Nanobody variants against barrier-to-autointegration factor

The target is barrier-to-autointegration factor, a small DNA-binding protein of animals. The site is a largely helical surface with adjoining loops, where hydrophobic side chains lie among polar and charged ones.

Target sequence: MTTSQKHRDFVGEPMGDKPVRCLAGIGEVLGQKLECRGFDKAYMVLGQFLVLKKDEDLFREWLNDICGANAKQSQDCFECLREWCDAFL

Starting nanobody (VHH) sequence: EVQLVESGGGLVQPGGSLTLSCAASGFTFSTIVEAWYRQAPGKKRELVAYIYNIGIIGYMDSVKGRFTISRDNAKNSVYLQMNSLRAEDTAVYYCAKVVYSESGSSHDVKVYWGQGTLVTVSS

A model of the two together, with the target as the first chain:
Amino acid sequence: MTTSQKHRDFVGEPMGDKPVRCLAGIGEVLGQKLECRGFDKAYMVLGQFLVLKKDEDLFREWLNDICGANAKQSQDCFECLREWCDAFL
Amino acid sequence: EVQLVESGGGLVQPGGSLTLSCAASGFTFSTIVEAWYRQAPGKKRELVAYIYNIGIIGYMDSVKGRFTISRDNAKNSVYLQMNSLRAEDTAVYYCAKVVYSESGSSHDVKVYWGQGTLVTVSS
């Protein structure tokens, strides 16, 4: 199974002002790193996903660069945002 | 209604400089991020640079050190300073704006595009 409960919880409703740690793949450590760079809300990470035109390689590379996400973490976050966009956009 | 208008494109020699402008009007939602893209003939539209409303900036590798993105909040405008231009920078340049509702609803996130401004780098 490639989806967690965190993933299902996130994609099941509008994103709102949810903190960045609500994204699948983004736990305490990555969340703190993102917050230190000014990315404290999940919708800010969505903004990056959208400006990168939902390109998987570019988005995952950016996530690794900004907060050190490994391959699994960046894959989980990408899939979470992609599914959320498919449901709500 | 909402509108993004690019300007500043033109013909320039290799090594030259241009400043592109993107003026936004009619927007009532908060901006998350604004970006410049370009599309060369026969190529896909590619991201060039982005700037978040809170000042976070990024560039694609091909333009790092040559291009600078900036904002003027008072004029509701975003700029792309392009230096050391090369023939491969020839493209139509588009600005885009990702906006977000004050309420935070996911249905309020939208991407708007300008019509584009042509930059030609040629001897």
């Amino acid at each position: 199974m490639t989806t967690s409960q965190k993933h299902r919880d996130f994609v099941g409703e509008p994103m709102g002002d949810k903190p960045v740690r609500c994204l699948a793949g983004i736990g305490e450590v990555l969340g703190q790193k993102l917050e230190c760079r000014g990315f404290d809300k999940a919708y800010m990470v969505l903004g990056q996903f959208l400006v990168l035109k939902k390109d998987e390689d570019l988005f995952r590379e950016w996530l690794n660069d900004i907060c050190g996400a490994n391959a699994k973490q960046s894959q989980d976050c990408f899939e979470c945002l992609r599914e959320w966009c498919d449901a709500f956009l | 209604e909402v509108q993004l208008v690019e300007s500043g494109g033109g013909l320039v020699q290799p090594g030259g400089s241009l400043t592109l402008s993107c003026a936004a009007s009619g927007f009532t939602f908060s901006t998350i991020v604004e970006a410049w893209y370009r599309q060369a003939p026969g190529k896909k539209r590619e991201l060039v640079a982005y700037i978040y409303n809170i000042g976070i900036i990024g560039y694609m590798d091909s333009v790092k050190g040559r291009f600078t993105i900036s904002r003027d909040n008072a004029k509701n405008s975003v700029y792309l300073q392009m230096n050391s231009l090369r023939a491969e920078d020839t493209a139509v340049y588009y600005c885009a704006k990702v906006v977000y509702s004050e309420s935070g609803s996911s249905h309020d996130v939208k991407v708007y595009w300008g019509q584009g401004t042509l930059v030609t780098v040629s001897s």

Every structure and effect here is computed rather than measured, with outcomes drawn from comparing modelled interfaces. Each trial makes a substitution in the running best, initially the starting nanobody, and is judged against it. Residues are numbered sequentially along each chain, without an antibody numbering scheme.

What does Val98→Ser do in the binder's CDR3? It brings a large predicted loss. Valine only grazes the target's Leu50 and Val51, and the serine variant cannot be placed on the target with confidence. Such light contacts do not explain so large an effect. The starting design remains the running best.

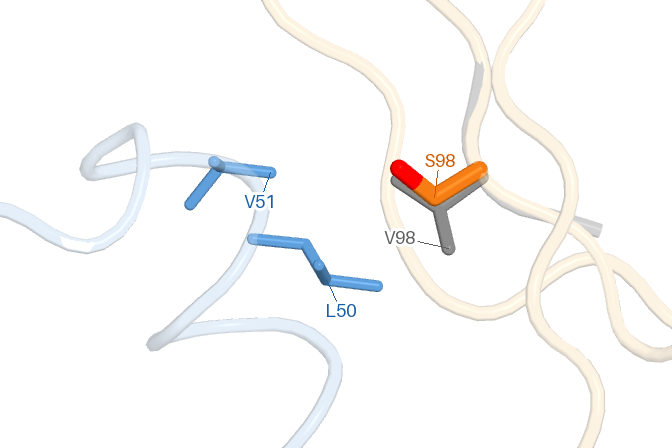
Val98→Ser, laid onto the earlier pose, is shown by target Leu50 and Val51, with the old side chain gray, the new one orange and target residues blue. Only one of the repeated predictions is pictured each time, with dashes for its possible hydrogen bonds; the discussion ignores those that don't recur across predictions.

How does Ile54→Asn fare in CDR2? It is expected to enhance affinity greatly. Isoleucine rests against the target's Gly38 and Met44, whereas asparagine forms a hydrogen bond to the Gly38 backbone. Glycine leaves its backbone accessible, so this target loop probably suits a polar partner better than a hydrocarbon one. Asn54 is carried forward.

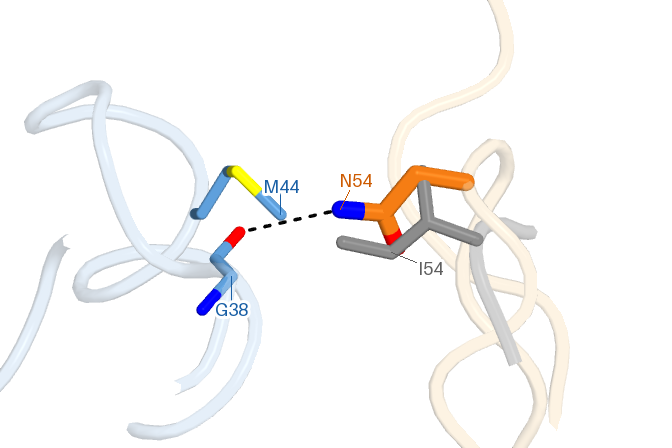
Ile54→Asn is shown with target Gly38 and Met44.

What follows from Tyr50→Ala, also in CDR2? The variant ranks far lower. Tyrosine lies against the target's Gln48, and with alanine no reliable binding arrangement emerges. A methyl group presumably cannot replace the broad packing surface of the ring, so Tyr50 stays.

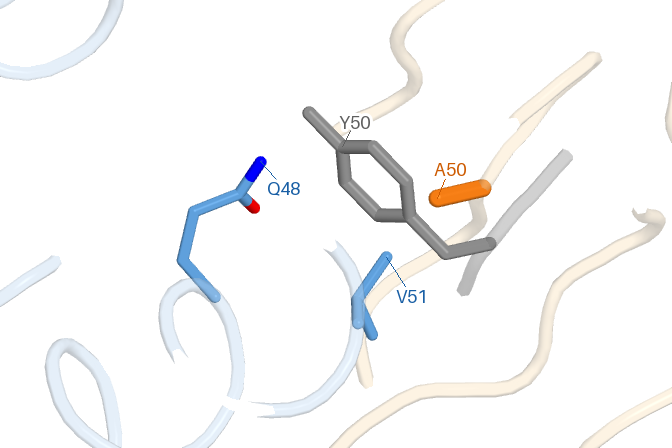
Tyr50→Ala is shown with target Gln48 and Val51.

Does Val109→Leu in CDR3 make a difference? It does: the variant is predicted to bind more weakly. Both side chains touch the target's Leu46, so the contacts offer no clear reason, though the longer leucine may fit less comfortably against the helix. The binder keeps Val109.

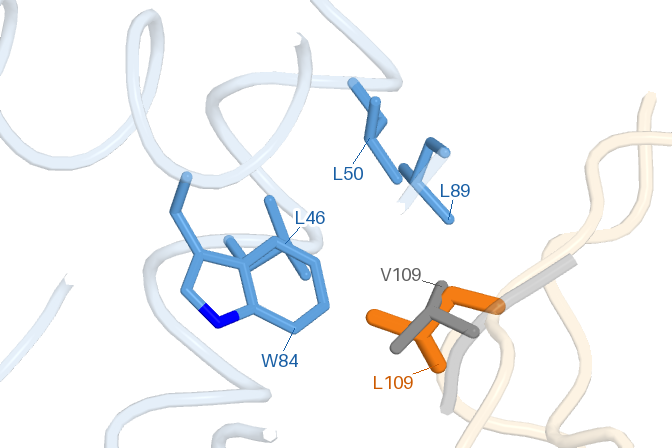
Val109→Leu appears among target Leu46, Leu50, Trp84 and Leu89.

What about Val111→Ala, further along CDR3? It comes out ahead in the prediction. Valine just brushes the target's Leu50, while the smaller alanine settles against it, suggesting a closer approach. Elsewhere, the binder's Ala35, Arg45 and Leu47 gain contacts with target Val51, Leu58 and Leu52, respectively. Binder Val33 leaves target Val51, and hydrogen bonds from binder Tyr37 and Arg45 are lost. Ala111 joins Asn54 in the running best.

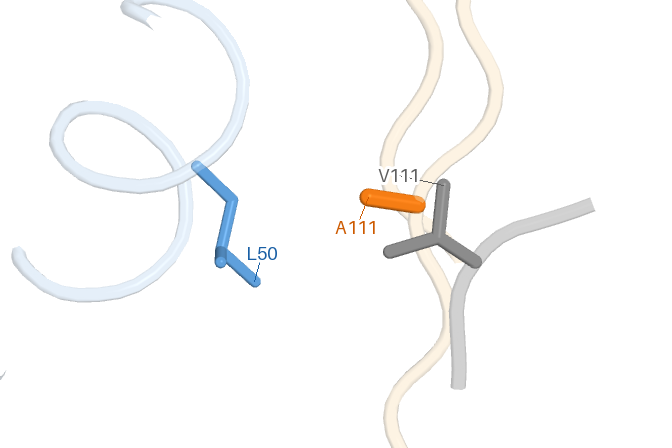
Val111→Ala is drawn beside target Leu50.

How does the design respond to Ala96→Val at the base of CDR3? The substitution is expected to reduce affinity sharply. Either residue touches the target's Val51, but with valine the binder loses packing against target Gly47, Leu58 and Trp62, gaining only a contact between its Leu47 and target Val51. The added bulk may nudge the surrounding interface out of position. Ala96 is retained.

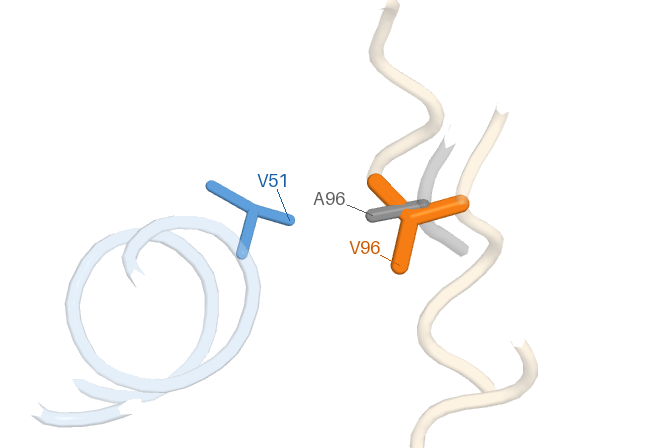
Ala96→Val is drawn beside target Val51.

Where does Ile56→Tyr in CDR2 place the design? It ranks lower. Isoleucine covers the target's Gly38 and Phe39. Tyrosine keeps Phe39, reaches target Ile66 and hydrogen-bonds to target Trp62, but gives up Gly38. The binder's Tyr50 also loses its contact with Trp62, and its Ala96 parts from target Val51. The large ring seems to gain contacts at its neighbours' expense, and Ile56 stays.

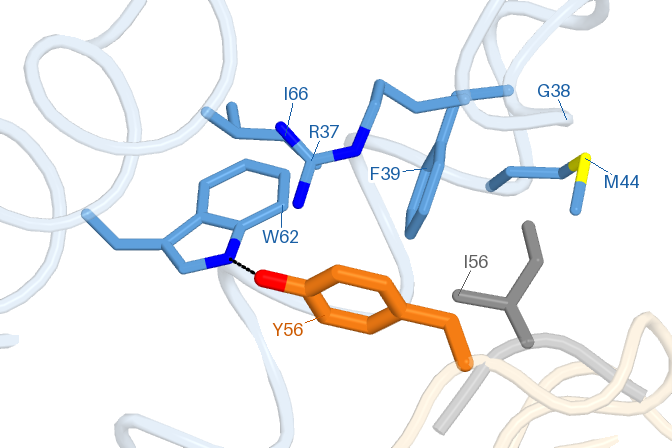
Ile56→Tyr appears with target residues including Gly38, Phe39, Trp62 and Ile66.

What is the effect of Tyr52→Phe in CDR2? The variant is predicted to bind much more weakly. Tyrosine sits against the target's Phe39 and Met44 while hydrogen-bonding to the Met44 backbone and to target Gln48. Phenylalanine keeps and even extends the packing, but lacks the hydroxyl for those bonds. Although binder Tyr37 and Arg45 regain their hydrogen bonds, this apparently does not make up for the missing polar anchor. Tyr52 is kept.

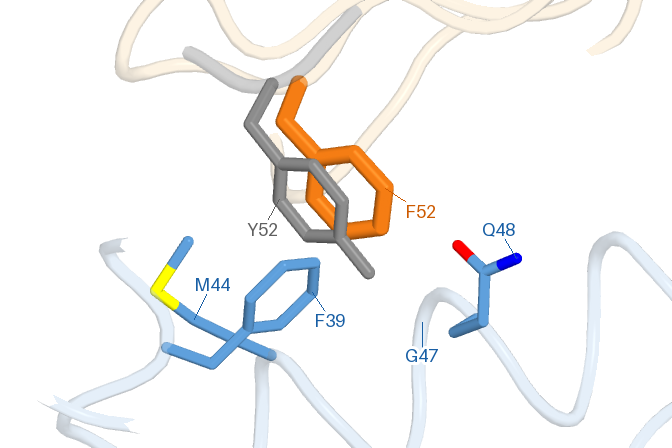
Tyr52→Phe is shown with target Phe39, Met44, Gly47 and Gln48.

And Tyr52→Arg at the same position? It falls far behind in the prediction. Tyrosine's packing and hydrogen bonds give way to a complex too uncertain to interpret. Arginine can donate hydrogen bonds, but its flexible, charged side chain is probably a poor match for the target's Phe39 and Met44. The running best is unchanged.

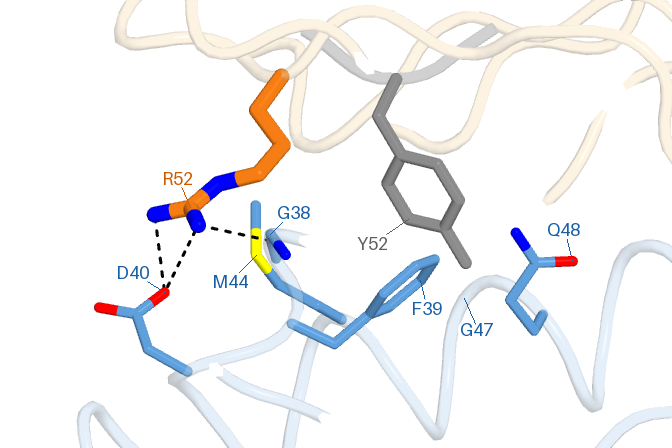
Tyr52→Arg appears with target residues including Phe39, Asp40, Met44 and Gln48.

What happens with Ala35→Ile at the end of CDR1? Predicted affinity stays about the same. Both residues contact the target's Val51. Binder Val33 now touches it too, while binder Arg45 leaves target Leu58 and binder Trp113 loses a hydrogen bond to the backbone of target Leu50. There seems to be room for a larger side chain but no net benefit, so Ala35 remains.

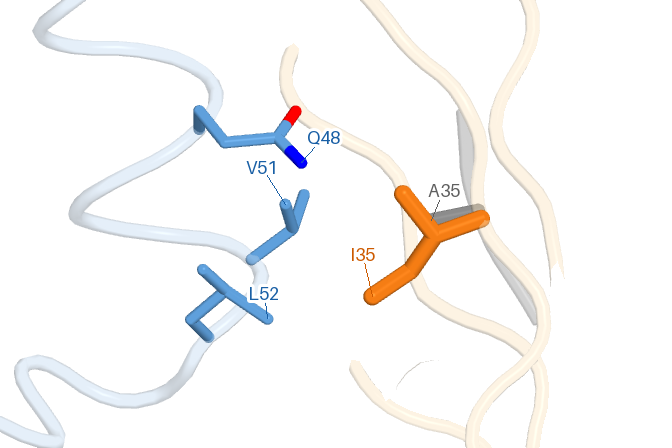
Ala35→Ile is drawn with target Gln48, Val51 and Leu52.

How does Asn54→Arg in CDR2 compare? It ranks about level. Asparagine's hydrogen bond to the backbone of target Gly38 is exchanged for a salt bridge with target Asp40 and packing against target Met44. Binder His107 also picks up target Pro14. The two polar residues appear to offer comparable ways of engaging this region, and Asn54 is kept.

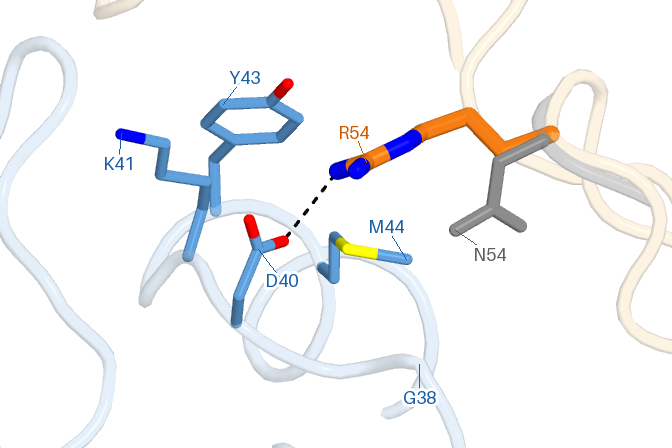
Asn54→Arg is shown with target residues including Gly38, Asp40 and Met44.

Does Ile56→Leu shift the ranking? The prediction is essentially unchanged. Leucine lies against the target's Gly38 and Phe39 just as isoleucine does, as might be expected from side chains of equal size and similar chemistry. Elsewhere, gains such as a salt bridge from binder Lys44 to target Glu61 come with lost packing at target Gly47, Leu58 and Trp62. Ile56 stays.

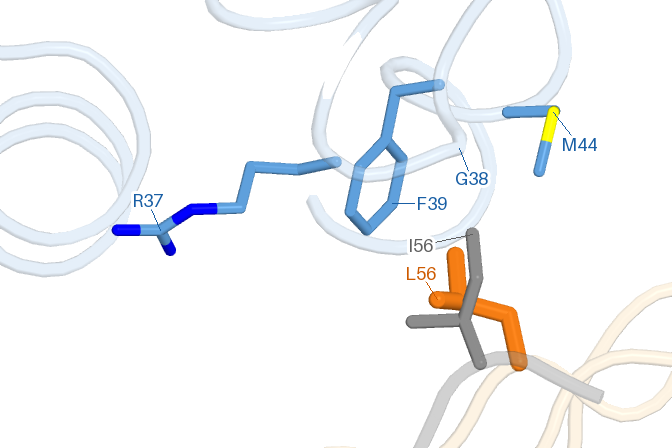
Ile56→Leu appears beside target Arg37, Gly38, Phe39 and Met44.

What does Val98→Ser do now that the binder carries Asn54 and Ala111? This time the variant is predicted to bind more tightly. Valine packs against the target's Gly47 and Leu50, whereas serine stays against Gly47 and hydrogen-bonds to its backbone. Binder Ile32 gains contact with Gly47, and binder Val109 with Leu50. The losses include the hydrogen bond between binder Tyr52 and target Gln48.

The same substitution gives a large predicted loss in the starting design, so its effect depends on the surrounding sequence. Asn54, Ala111 or both may bring serine within reach of the target backbone, but no variant separates their roles. Ser98 enters the running best.

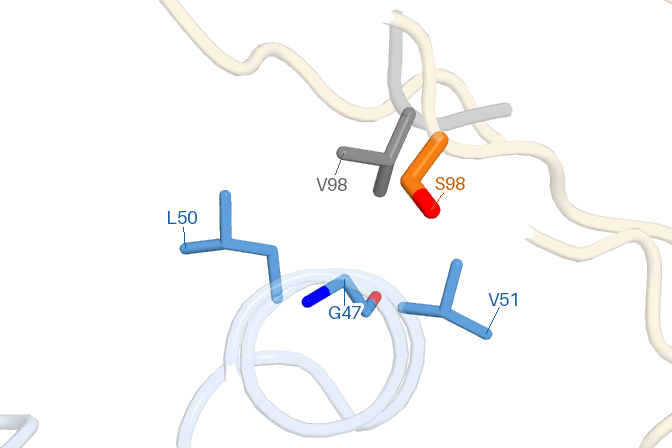
Val98→Ser is shown with target Gly47, Leu50 and Val51.

How does Tyr50→Pro fare in CDR2? The result is a large predicted loss. In the running best, tyrosine both packs against and hydrogen-bonds to the target's Trp62, while proline makes no lasting target contact. Binder Leu47 also loses Trp62, and binder Tyr52 trades its hold on target Met44 for a hydrogen bond to Trp62. Besides removing the aromatic ring, proline may distort the binder's strand. Tyr50 is retained.

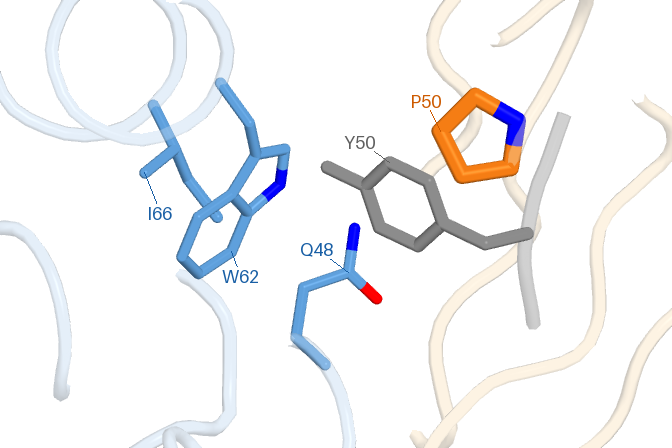
Tyr50→Pro is drawn with target Gln48, Trp62 and Ile66.

What comes of Ser98→Asp in CDR3? It is expected to reduce affinity greatly. Serine hydrogen-bonds to the backbone of target Gly47, but the aspartate variant has no dependable modelled position. Aspartate is larger, normally cannot donate a side-chain hydrogen bond, and would probably bury a charge against a mostly hydrophobic helix. Ser98 stays.

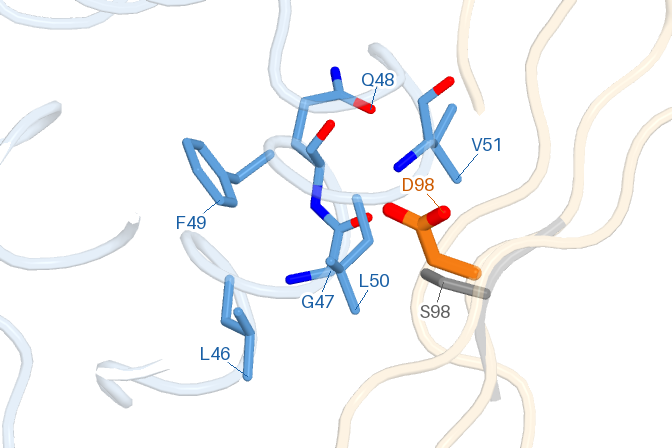
Ser98→Asp, laid onto the earlier pose, is shown with target Leu46 through Val51.

Does Tyr100→Trp in CDR3 alter the picture? It brings no clear predicted gain or loss. Tyrosine rests against the target's Tyr43 and hydrogen-bonds to it, while tryptophan keeps only the packing. An aromatic surface may be sufficient here. The running best keeps Tyr100.

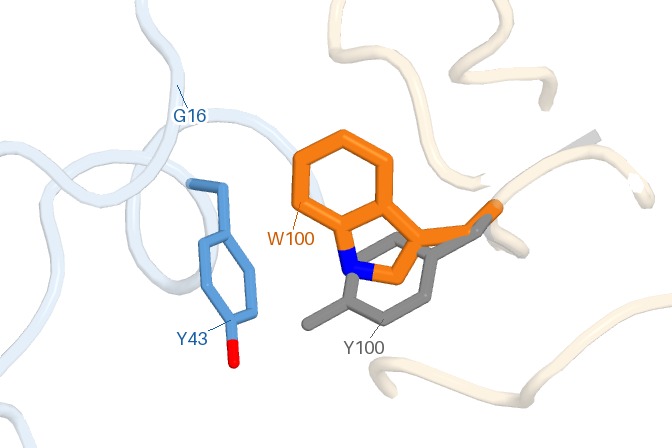
Tyr100→Trp appears with target Gly16 and Tyr43.

What does His107→Gln do in the same loop? The variant ranks about the same. Neither residue holds a consistent contact with the target, which suggests that the position is peripheral to this interface. His107 remains.

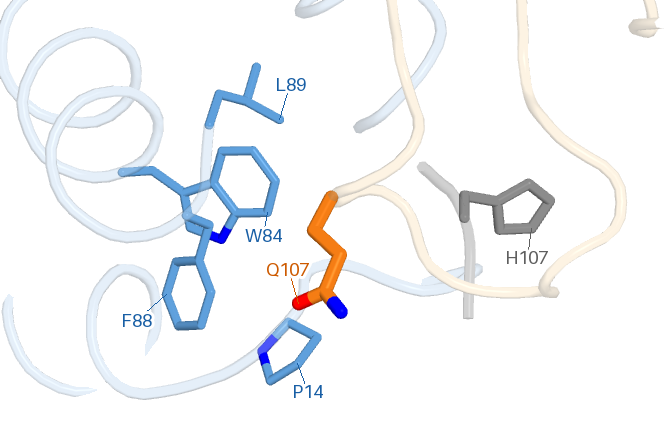
His107→Gln, with the old binder laid onto the new pose, is shown by target Pro14, Trp84, Phe88 and Leu89.

The best design of the series carries Ile54→Asn + Val98→Ser + Val111→Ala. It ranks far higher than the start, and its interface is predicted with confidence.

Final sequence: EVQLVESGGGLVQPGGSLTLSCAASGFTFSTIVEAWYRQAPGKKRELVAYIYNNGIIGYMDSVKGRFTISRDNAKNSVYLQMNSLRAEDTAVYYCAKSVYSESGSSHDVKAYWGQGTLVTVSS

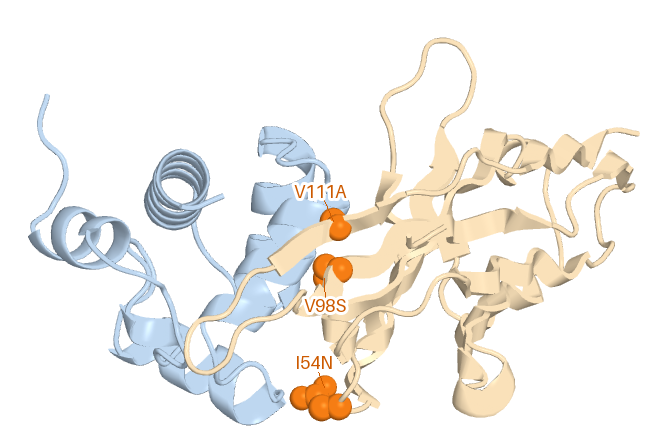
The whole final complex is shown with the target pale blue, the binder pale orange and the side chains that differ from the start as orange spheres.

Against this target, the predictions favor a binder anchored by tyrosines at CDR2 positions 50 and 52. The first engages target Trp62, and the second covers target Phe39 and Met44 while hydrogen-bonding to the Met44 backbone. Beside the target's Gly38 loop, they favor a polar residue, asparagine or arginine, at binder position 54 and an aliphatic one, isoleucine or leucine, at 56.

Along the target helix from Leu46 to Val51, the predictions favor compact binder side chains: alanine at 96 and 111, valine at 109, and serine at 98, the last seen to help only with Asn54 and Ala111 present. Binder position 100 accepts tyrosine or tryptophan against target Tyr43, and positions 35 and 107 tolerate the alternatives tried. The changes to avoid, as modelled, are removing the ring at 50 or the hydroxyl at 52, placing arginine at 52 or aspartate at 98, and adding bulk at 56, 96, 109 or 111.